The target was an eclosion hormone-like protein from ticks of the subfamily Rhipicephalinae. Its binding site was a mostly helical surface where hydrophobic side chains lay among several glutamates.

Target sequence: MTWKPQLNWACVAIAVVHLVAARISTRLPEATMICIENCGQCKIMYGEYFDGGKCAEECVSTVGYIQPDCDIADTIIKYLRRKP

Starting nanobody: QVQLVESGGGLVQAGGSLRLSCAASGSTSGIFAMGWYRQAPGKQRDFLAVILSSGSANYADSVKGRFTISRDNAKNTAYLQMNSLKVEDTAVYYCAALGAWYEITRYWGQGTQVTVSS

Structure prediction before any mutation:
């Protein structure tokens, strides 16, 4: 090898590019399934108050981008029924 | 419990087509999603496609346009139609299901081998 990476700003930039690429690659293929699983968990937790079907449909249409978290109301409020 | 049995794998020439089936049995009334994965030797298992009971589906970019997932809710069966097959598609193909609003468990089939020869 004619050069070695040093712990300097050039090495940091190369590492960041690799981390971003790896993160994007591993998230997109699996994210939809994980998103749908989270919808199922919320349906278990909230029962009739939670619209699991709408949640799962949005997981598919957004490729898992919505990221529902059953403990964080802002992420799931649109799937909760206003009255039982 | 849910059991998944894949079928339809085999040897096919490059450029050919193959249709995989995944039949679900057992406590199937709670299955709300079914999907396909594959694992080539020495590689991690890759997501390919998922389909909801409504018919809504999504695909990994690597197979979009060549593979089509479908399901028959009356038979509790999912299908993977694979067209324009390449040698790189050689893998064990696994069916998965997301079961039951009462328990979130990802169920797996035994896998079916697909071999694409040039």
């Amino acid at each position: 090898m004619t050069w070695k990476p040093q712990l300097n700003w050039a090495c940091v930039a190369i590492a960041v590019v690799h981390l971003v690429a790896a993160r994007i690659s591993t998230r997109l293929p699996e994210a939809t399934m994980i998103c749908i699983e989270n919808c199922g968990q919320c349906k278990i937790m909230y029962g009739e108050y939670f619209d699991g079907g709408k949640c799962a449909e949005e997981c598919v249409s957004t490729v898992g981008y919505i990221q529902p978290d059953c403990d964080i109301a802002d992420t799931i409020i649109k799937y909760l029924r206003r009255k039982p | 419990q849910v059991q998944l049995v894949e079928s339809g794998g085999g040897l096919v020439q490059a450029g050919g087509s193959l249709r995989l089936s995944c039949a679900a049995s057992g406590s199937t009334s709670g299955i709300f999603a079914m999907g396909w994965y594959r694992q080539a030797p020495g590689k991690q298992r890759d997501f390919l496609a998922v389909i909801l009971s409504s018919g809504s589906a999504n695909y990994a970019d690597s197979v979009k346009g060549r593979f089509t997932i479908s399901r028959d809710n009356a038979k509790n069966t999912a299908y993977l139609q694979m067209n324009s097959l390449k040698v790189e598609d050689t893998a064990v193909y696994y069916c998965a299901a997301l079961g039951a609003w009462y328990e979130i468990t990802r169920y797996w089939g035994q896998g079916t081998q697909v071999t694409v020869s040039s």

Numbering ran sequentially along each chain, without an antibody scheme. The binder's Phe47, Val50, Leu52 and Leu98 covered a patch around target Met33 and Ile36. Binder Arg106 formed salt bridges with target Glu30 and Glu37, while binder Ser54 and Ser56 hydrogen-bonded to target Glu57. All structures and binding effects were computed, and none was tested experimentally. Each candidate was built from the best design so far, called the reference.

## Candidate 1

When A33V, L98I and A100W were introduced into the starting design, predicted binding held steady. Val33 in CDR1 met target Met33 and Ile36, and Ile98 in CDR3 kept leucine's partners. Trp100 spread across target Ile36, Cys39, Gly40, Gly52 and Ala56, yet the extra contact brought no net gain. The reference stayed.

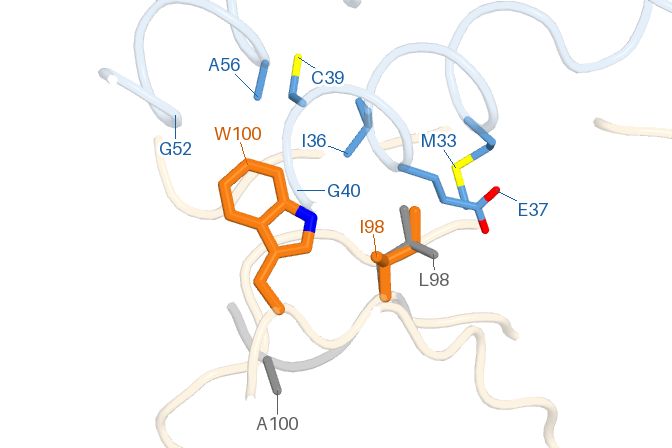
L98I and A100W near target Met33, Ile36 and Gly40, with old side chains gray, new ones orange and target residues blue. Dashes in these pictures mark polar contacts in a single prediction; the discussion ignores those that don't recur across predictions.

## Candidate 2

V50L with Y102F yielded a binder predicted to grip less firmly, and it was dropped. Leu50 in CDR2 added target Ile36, but binder Phe47 and Leu98 lost target Met33, perhaps displaced by the longer side chain. Either ring at CDR3 position 102 only grazed target Ile44.

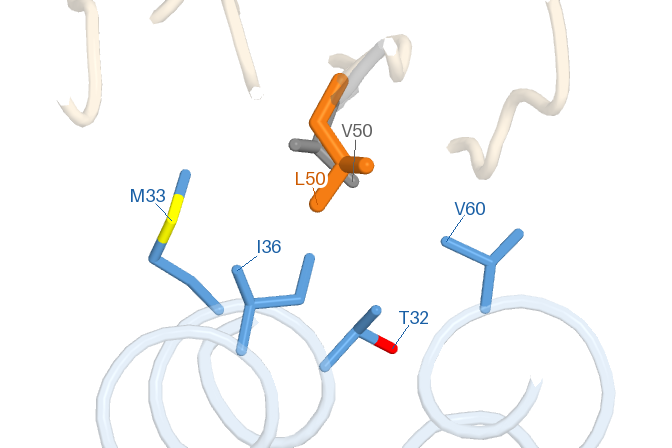
V50L beside target Thr32, Met33, Ile36 and Val60.

## Candidate 3

The A33F and L98V variant was discarded, with far weaker predicted binding. It could not be placed reliably on the target. A bulky ring may have crowded target Ile36 where alanine had only brushed it, though shortening binder Leu98 could also have contributed.

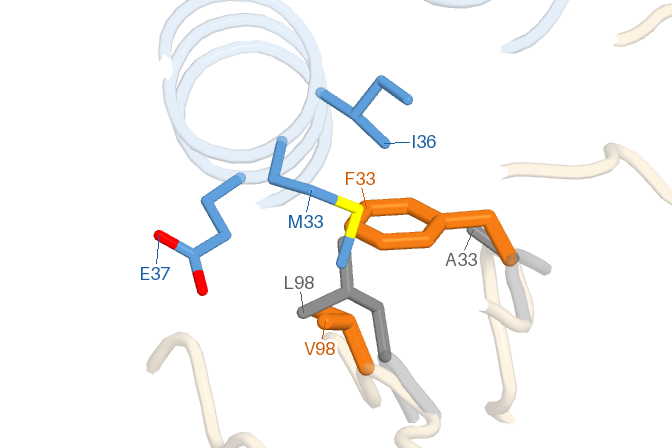
L98V and A33F overlaid on the reference pose, near target Met33, Ile36 and Glu37.

## Candidate 4

With S54D, Y102F and I104V applied, predicted binding fell sharply, and the reference stood. No dependable binding arrangement emerged. Ser54 in CDR2 had hydrogen-bonded to target Glu57, so aspartate plausibly introduced charge repulsion, but its effect was not isolated.

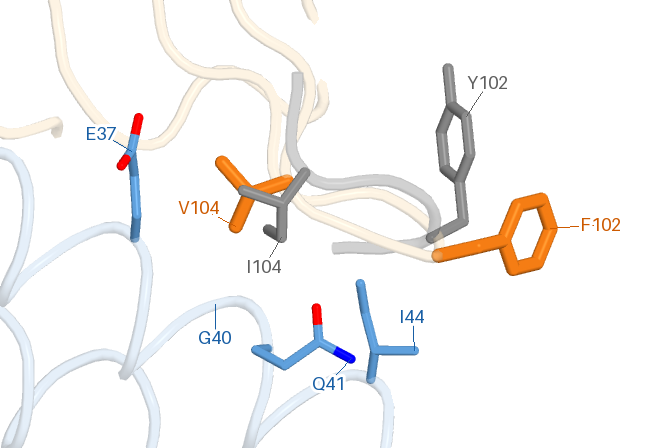
I104V and Y102F overlaid on the reference pose, with target Glu37, Gly40 and Ile44.

## Candidate 5

When A100I was introduced, predicted binding improved, making this the new reference. Alanine in CDR3 had scarcely reached target Ile44, whereas isoleucine rested against target Gly40 and Lys43. Binder Phe32 also gained target Cys39, Gly40 and Gly52, although binder Leu98 lost target Met33. Glycine leaves a helix surface exposed, and the larger hydrophobic side chain probably covered it better.

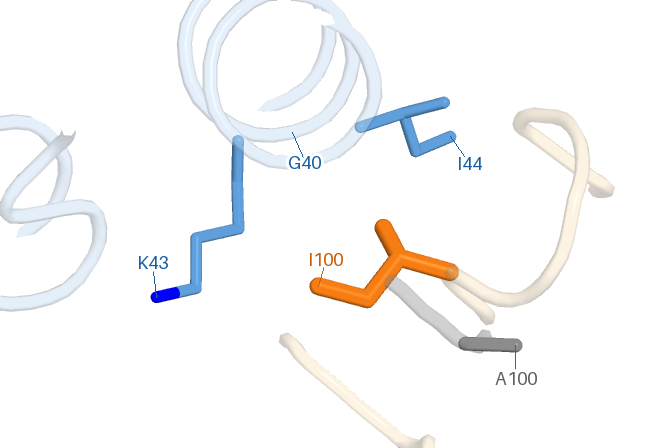
A100I beside target Gly40, Lys43 and Ile44.

## Candidate 6

I104L gave a binder expected to hold about as firmly as the reference, and it was not adopted. This CDR3 residue kept target Gly40 and exchanged target Gln41 and Ile44 for Glu37, apparently an even trade.

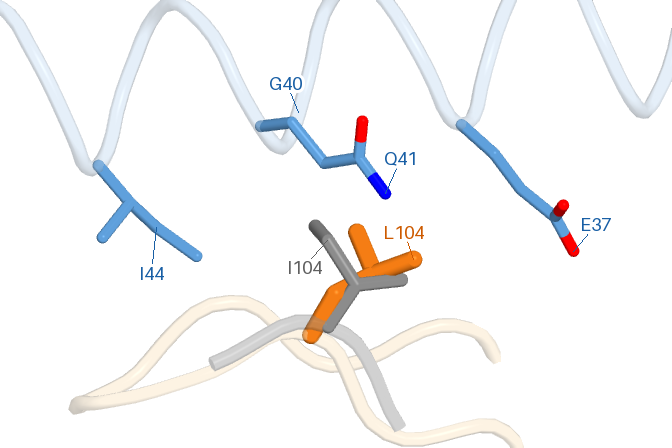
I104L beside target Glu37, Gly40, Gln41 and Ile44.

## Candidate 7

The N58A and I104L variant became the reference, with better predicted binding. CDR2 position 58 gave up a hydrogen bond to the backbone of target Val60 and settled against target Thr32. Leu104 touched target Glu37, Gly40 and Gln41, and binder Leu98 regained target Met33. Because I104L alone had been neutral, N58A probably supplied the gain, alone or together with it. Burying a polar group costs its interactions with water, which a hydrogen bond does not always repay.

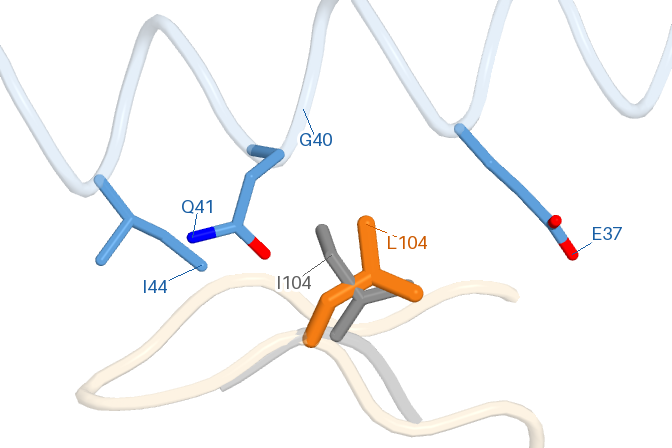
I104L among target Glu37, Gly40, Gln41 and Ile44.

## Candidate 8

With Y102E applied, computed binding stayed flat, and tyrosine was retained. Both side chains merely skimmed target Ile44, suggesting that this position contributed little.

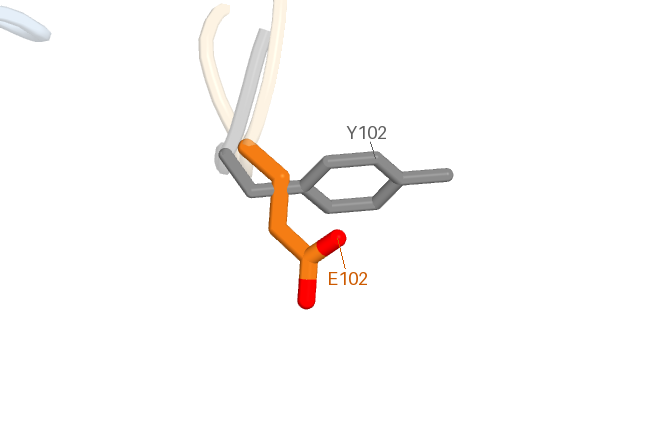
Y102E, with no target residue close enough to draw.

## Candidate 9

When F32W and A58V were introduced, predicted binding declined steeply, and neither was kept. Trp32 reached target Lys43 but let go of target Ile36 and Ala56, while Val58 stayed on target Thr32. The binder's framework Tyr37 lost its hydrogen bond to target Glu30. Added bulk at either position may have unsettled the fit.

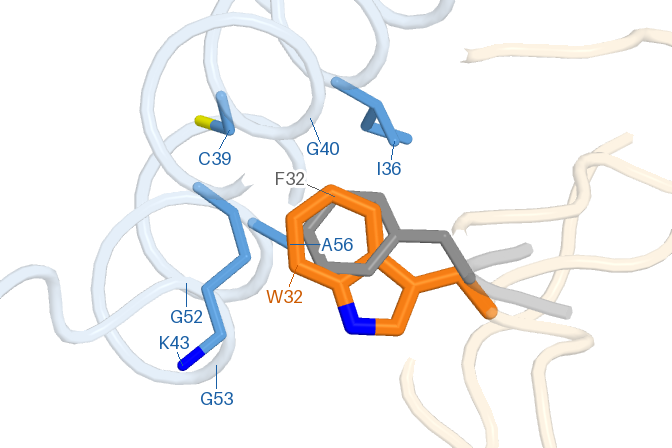
F32W near target Ile36, Gly40, Lys43 and Ala56.

## Candidate 10

F32Y with A58I produced a binder predicted to grip far less firmly, leaving the reference unchanged. Its placement was too uncertain to read contacts. The new hydroxyl may have suited the largely nonpolar patch around target Ile36 poorly, or isoleucine may have crowded target Thr32.

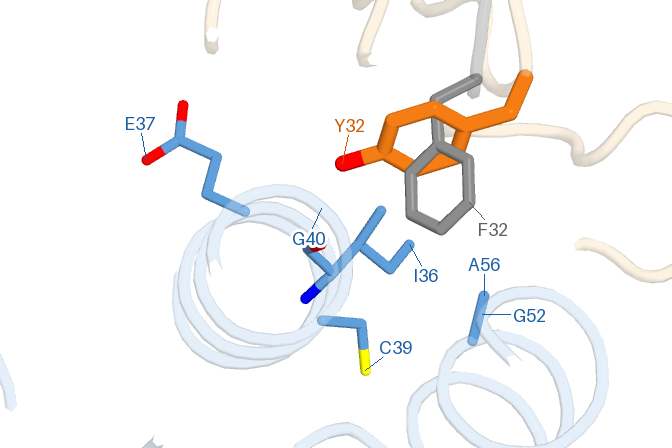
F32Y overlaid on the reference pose, near target Ile36, Cys39, Gly40 and Ala56.

## Candidate 11

The G99S variant brought no clear gain or loss in predicted binding and was set aside. Neither residue at this CDR3 position touched the target consistently. Binder Tyr37 and Arg106 lost their links to target Glu30, so the contacts did not explain the level result.

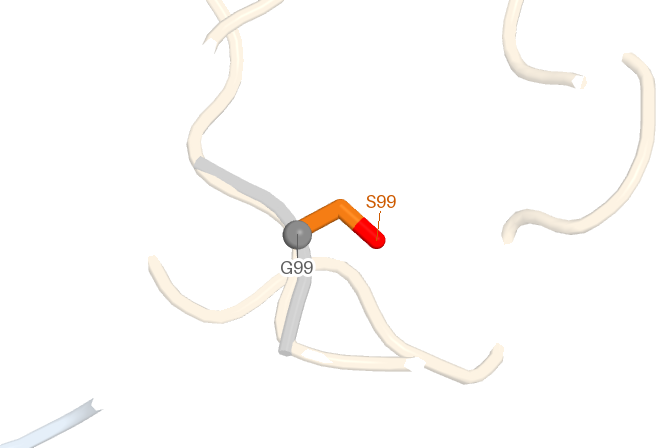
G99S, with no target residue near enough to show.

## Candidate 12

With F32I, L98V and W101G applied, predicted binding went up, and all three entered the reference. Ile32 retained only target Ile36, and Val98 only target Glu37. Trp101 had by then been just brushing target Ile44, as glycine now did. Binder Ala33 gained target Ile36, and binder Tyr37 took over from Phe47 against target Met33. Smaller side chains may have let the surfaces sit closer, but no single replacement could be credited.

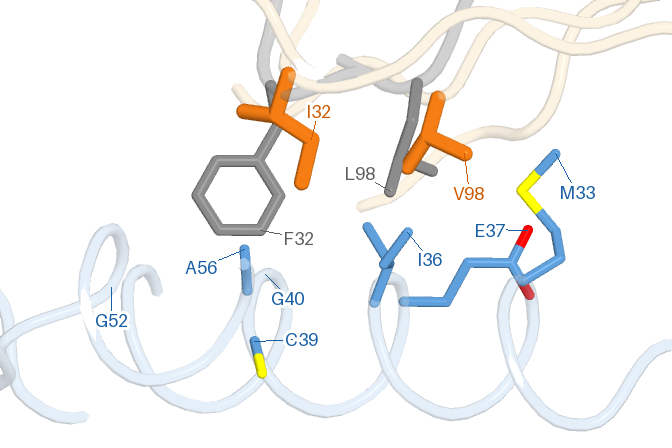
F32I and L98V near target Met33, Ile36, Glu37 and Gly40.

## Candidate 13

When I32M and G35Y were introduced into CDR1, modelled binding dropped greatly, and both were rejected. The complex had no trustworthy geometry. Binder Gly35 had lain at the edge of contact with target Met33, possibly leaving no room for tyrosine, although Met32 could have shared the blame.

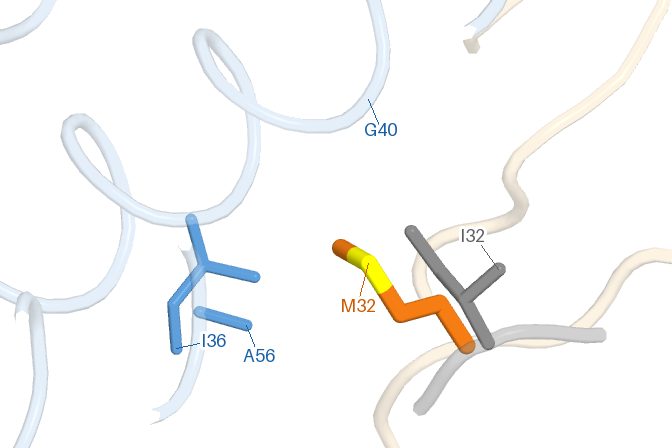
I32M overlaid on the reference pose, near target Ile36, Gly40 and Ala56.

## Candidate 14

V98H, Y102M and L104R yielded a binder with a much weaker predicted grip, and none was carried forward. His98 hydrogen-bonded to target Glu37 and Met102 met target Ile44, but Arg104 lost leucine's hold on target Glu37 and Gly40. The binder shifted, and its Tyr37 left target Glu30 and Met33. These losses apparently outweighed the new contacts.

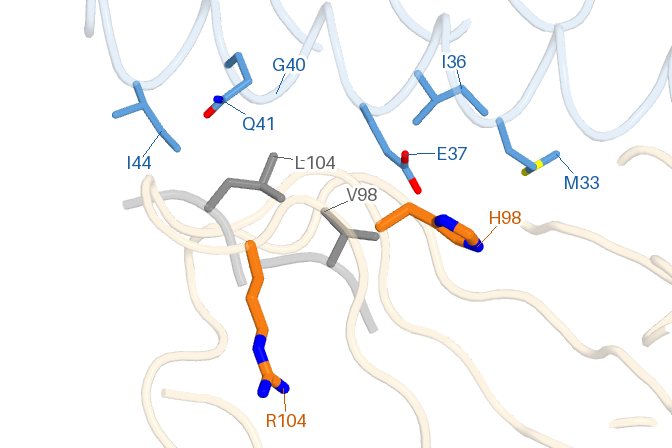
V98H and L104R with target Met33, Glu37, Gly40 and Ile44.

## Candidate 15

The G99S variant of the newer reference was again about even in predicted binding, so glycine remained. Serine still found no lasting partner, and a new contact between binder Val98 and target Met33 made no evident difference.

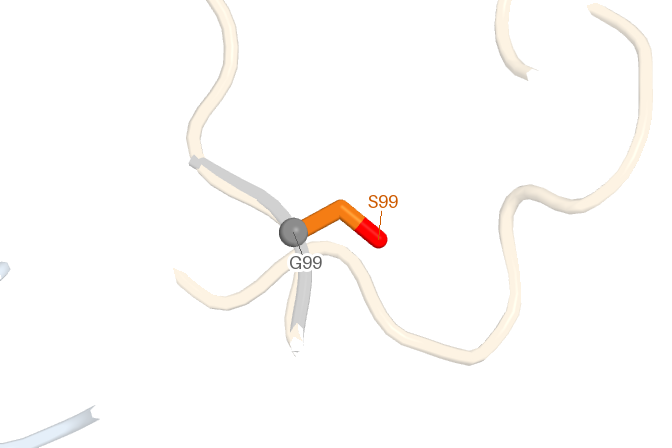
G99S, with no target residue within drawing distance.

## Candidate 16

With V50A, V98A and G101L applied, expected binding went down sharply, and the reference held. Ala50 lost target Thr32 and Ile36, Ala98 kept target Glu37, and Leu101 reached target Lys43. Binder Ile100 left target Ile44, and binder Leu104 traded target Glu37 and Gly40 for Gln41. Thinner central packing was a plausible cause, though not an isolated one.

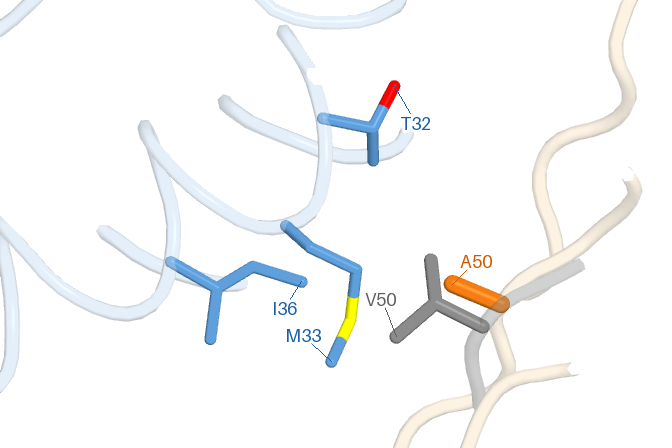
V50A beside target Thr32, Met33 and Ile36.

## The resulting design

Candidate 12 was the best overall, with far better predicted binding than the start. It carried F32I, N58A, L98V, A100I, W101G and I104L.

Final sequence: QVQLVESGGGLVQAGGSLRLSCAASGSTSGIIAMGWYRQAPGKQRDFLAVILSSGSAAYADSVKGRFTISRDNAKNTAYLQMNSLKVEDTAVYYCAAVGIGYELTRYWGQGTQVTVSS

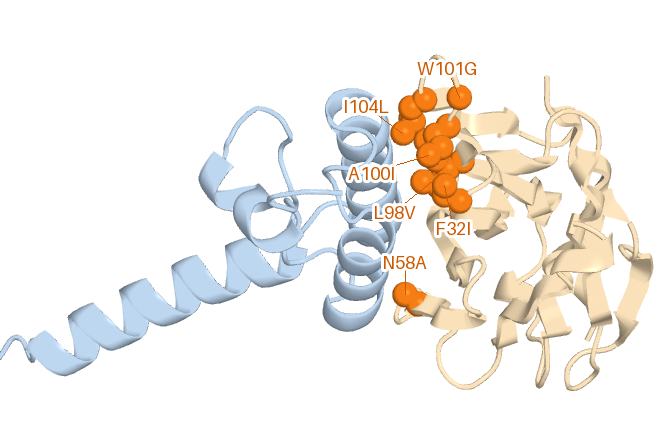
The whole final complex, with the target pale blue, the binder pale orange and side chains that differ from the start as orange spheres.

The predictions favored medium-sized hydrophobic side chains on the binder: Ile32, Val50 and Leu52 around target Ile36, and Val98, Ile100 and Leu104 along the target helix from Glu37 to Ile44. Small residues suited binder positions 33, 35, 58 and 101. Polar contacts completed the modelled interface, with binder Tyr37 on target Glu30, binder Arg106 on target Glu30 and Glu37, and binder Ser54 and Ser56 on target Glu57.

The warnings were less certain, because each came from combined replacements. In the binder, the predictions disfavored aromatic rings at 33 or 35, tryptophan or tyrosine at 32 paired with a branched residue at 58, resizing Val50, an acid at 54 and arginine at 104.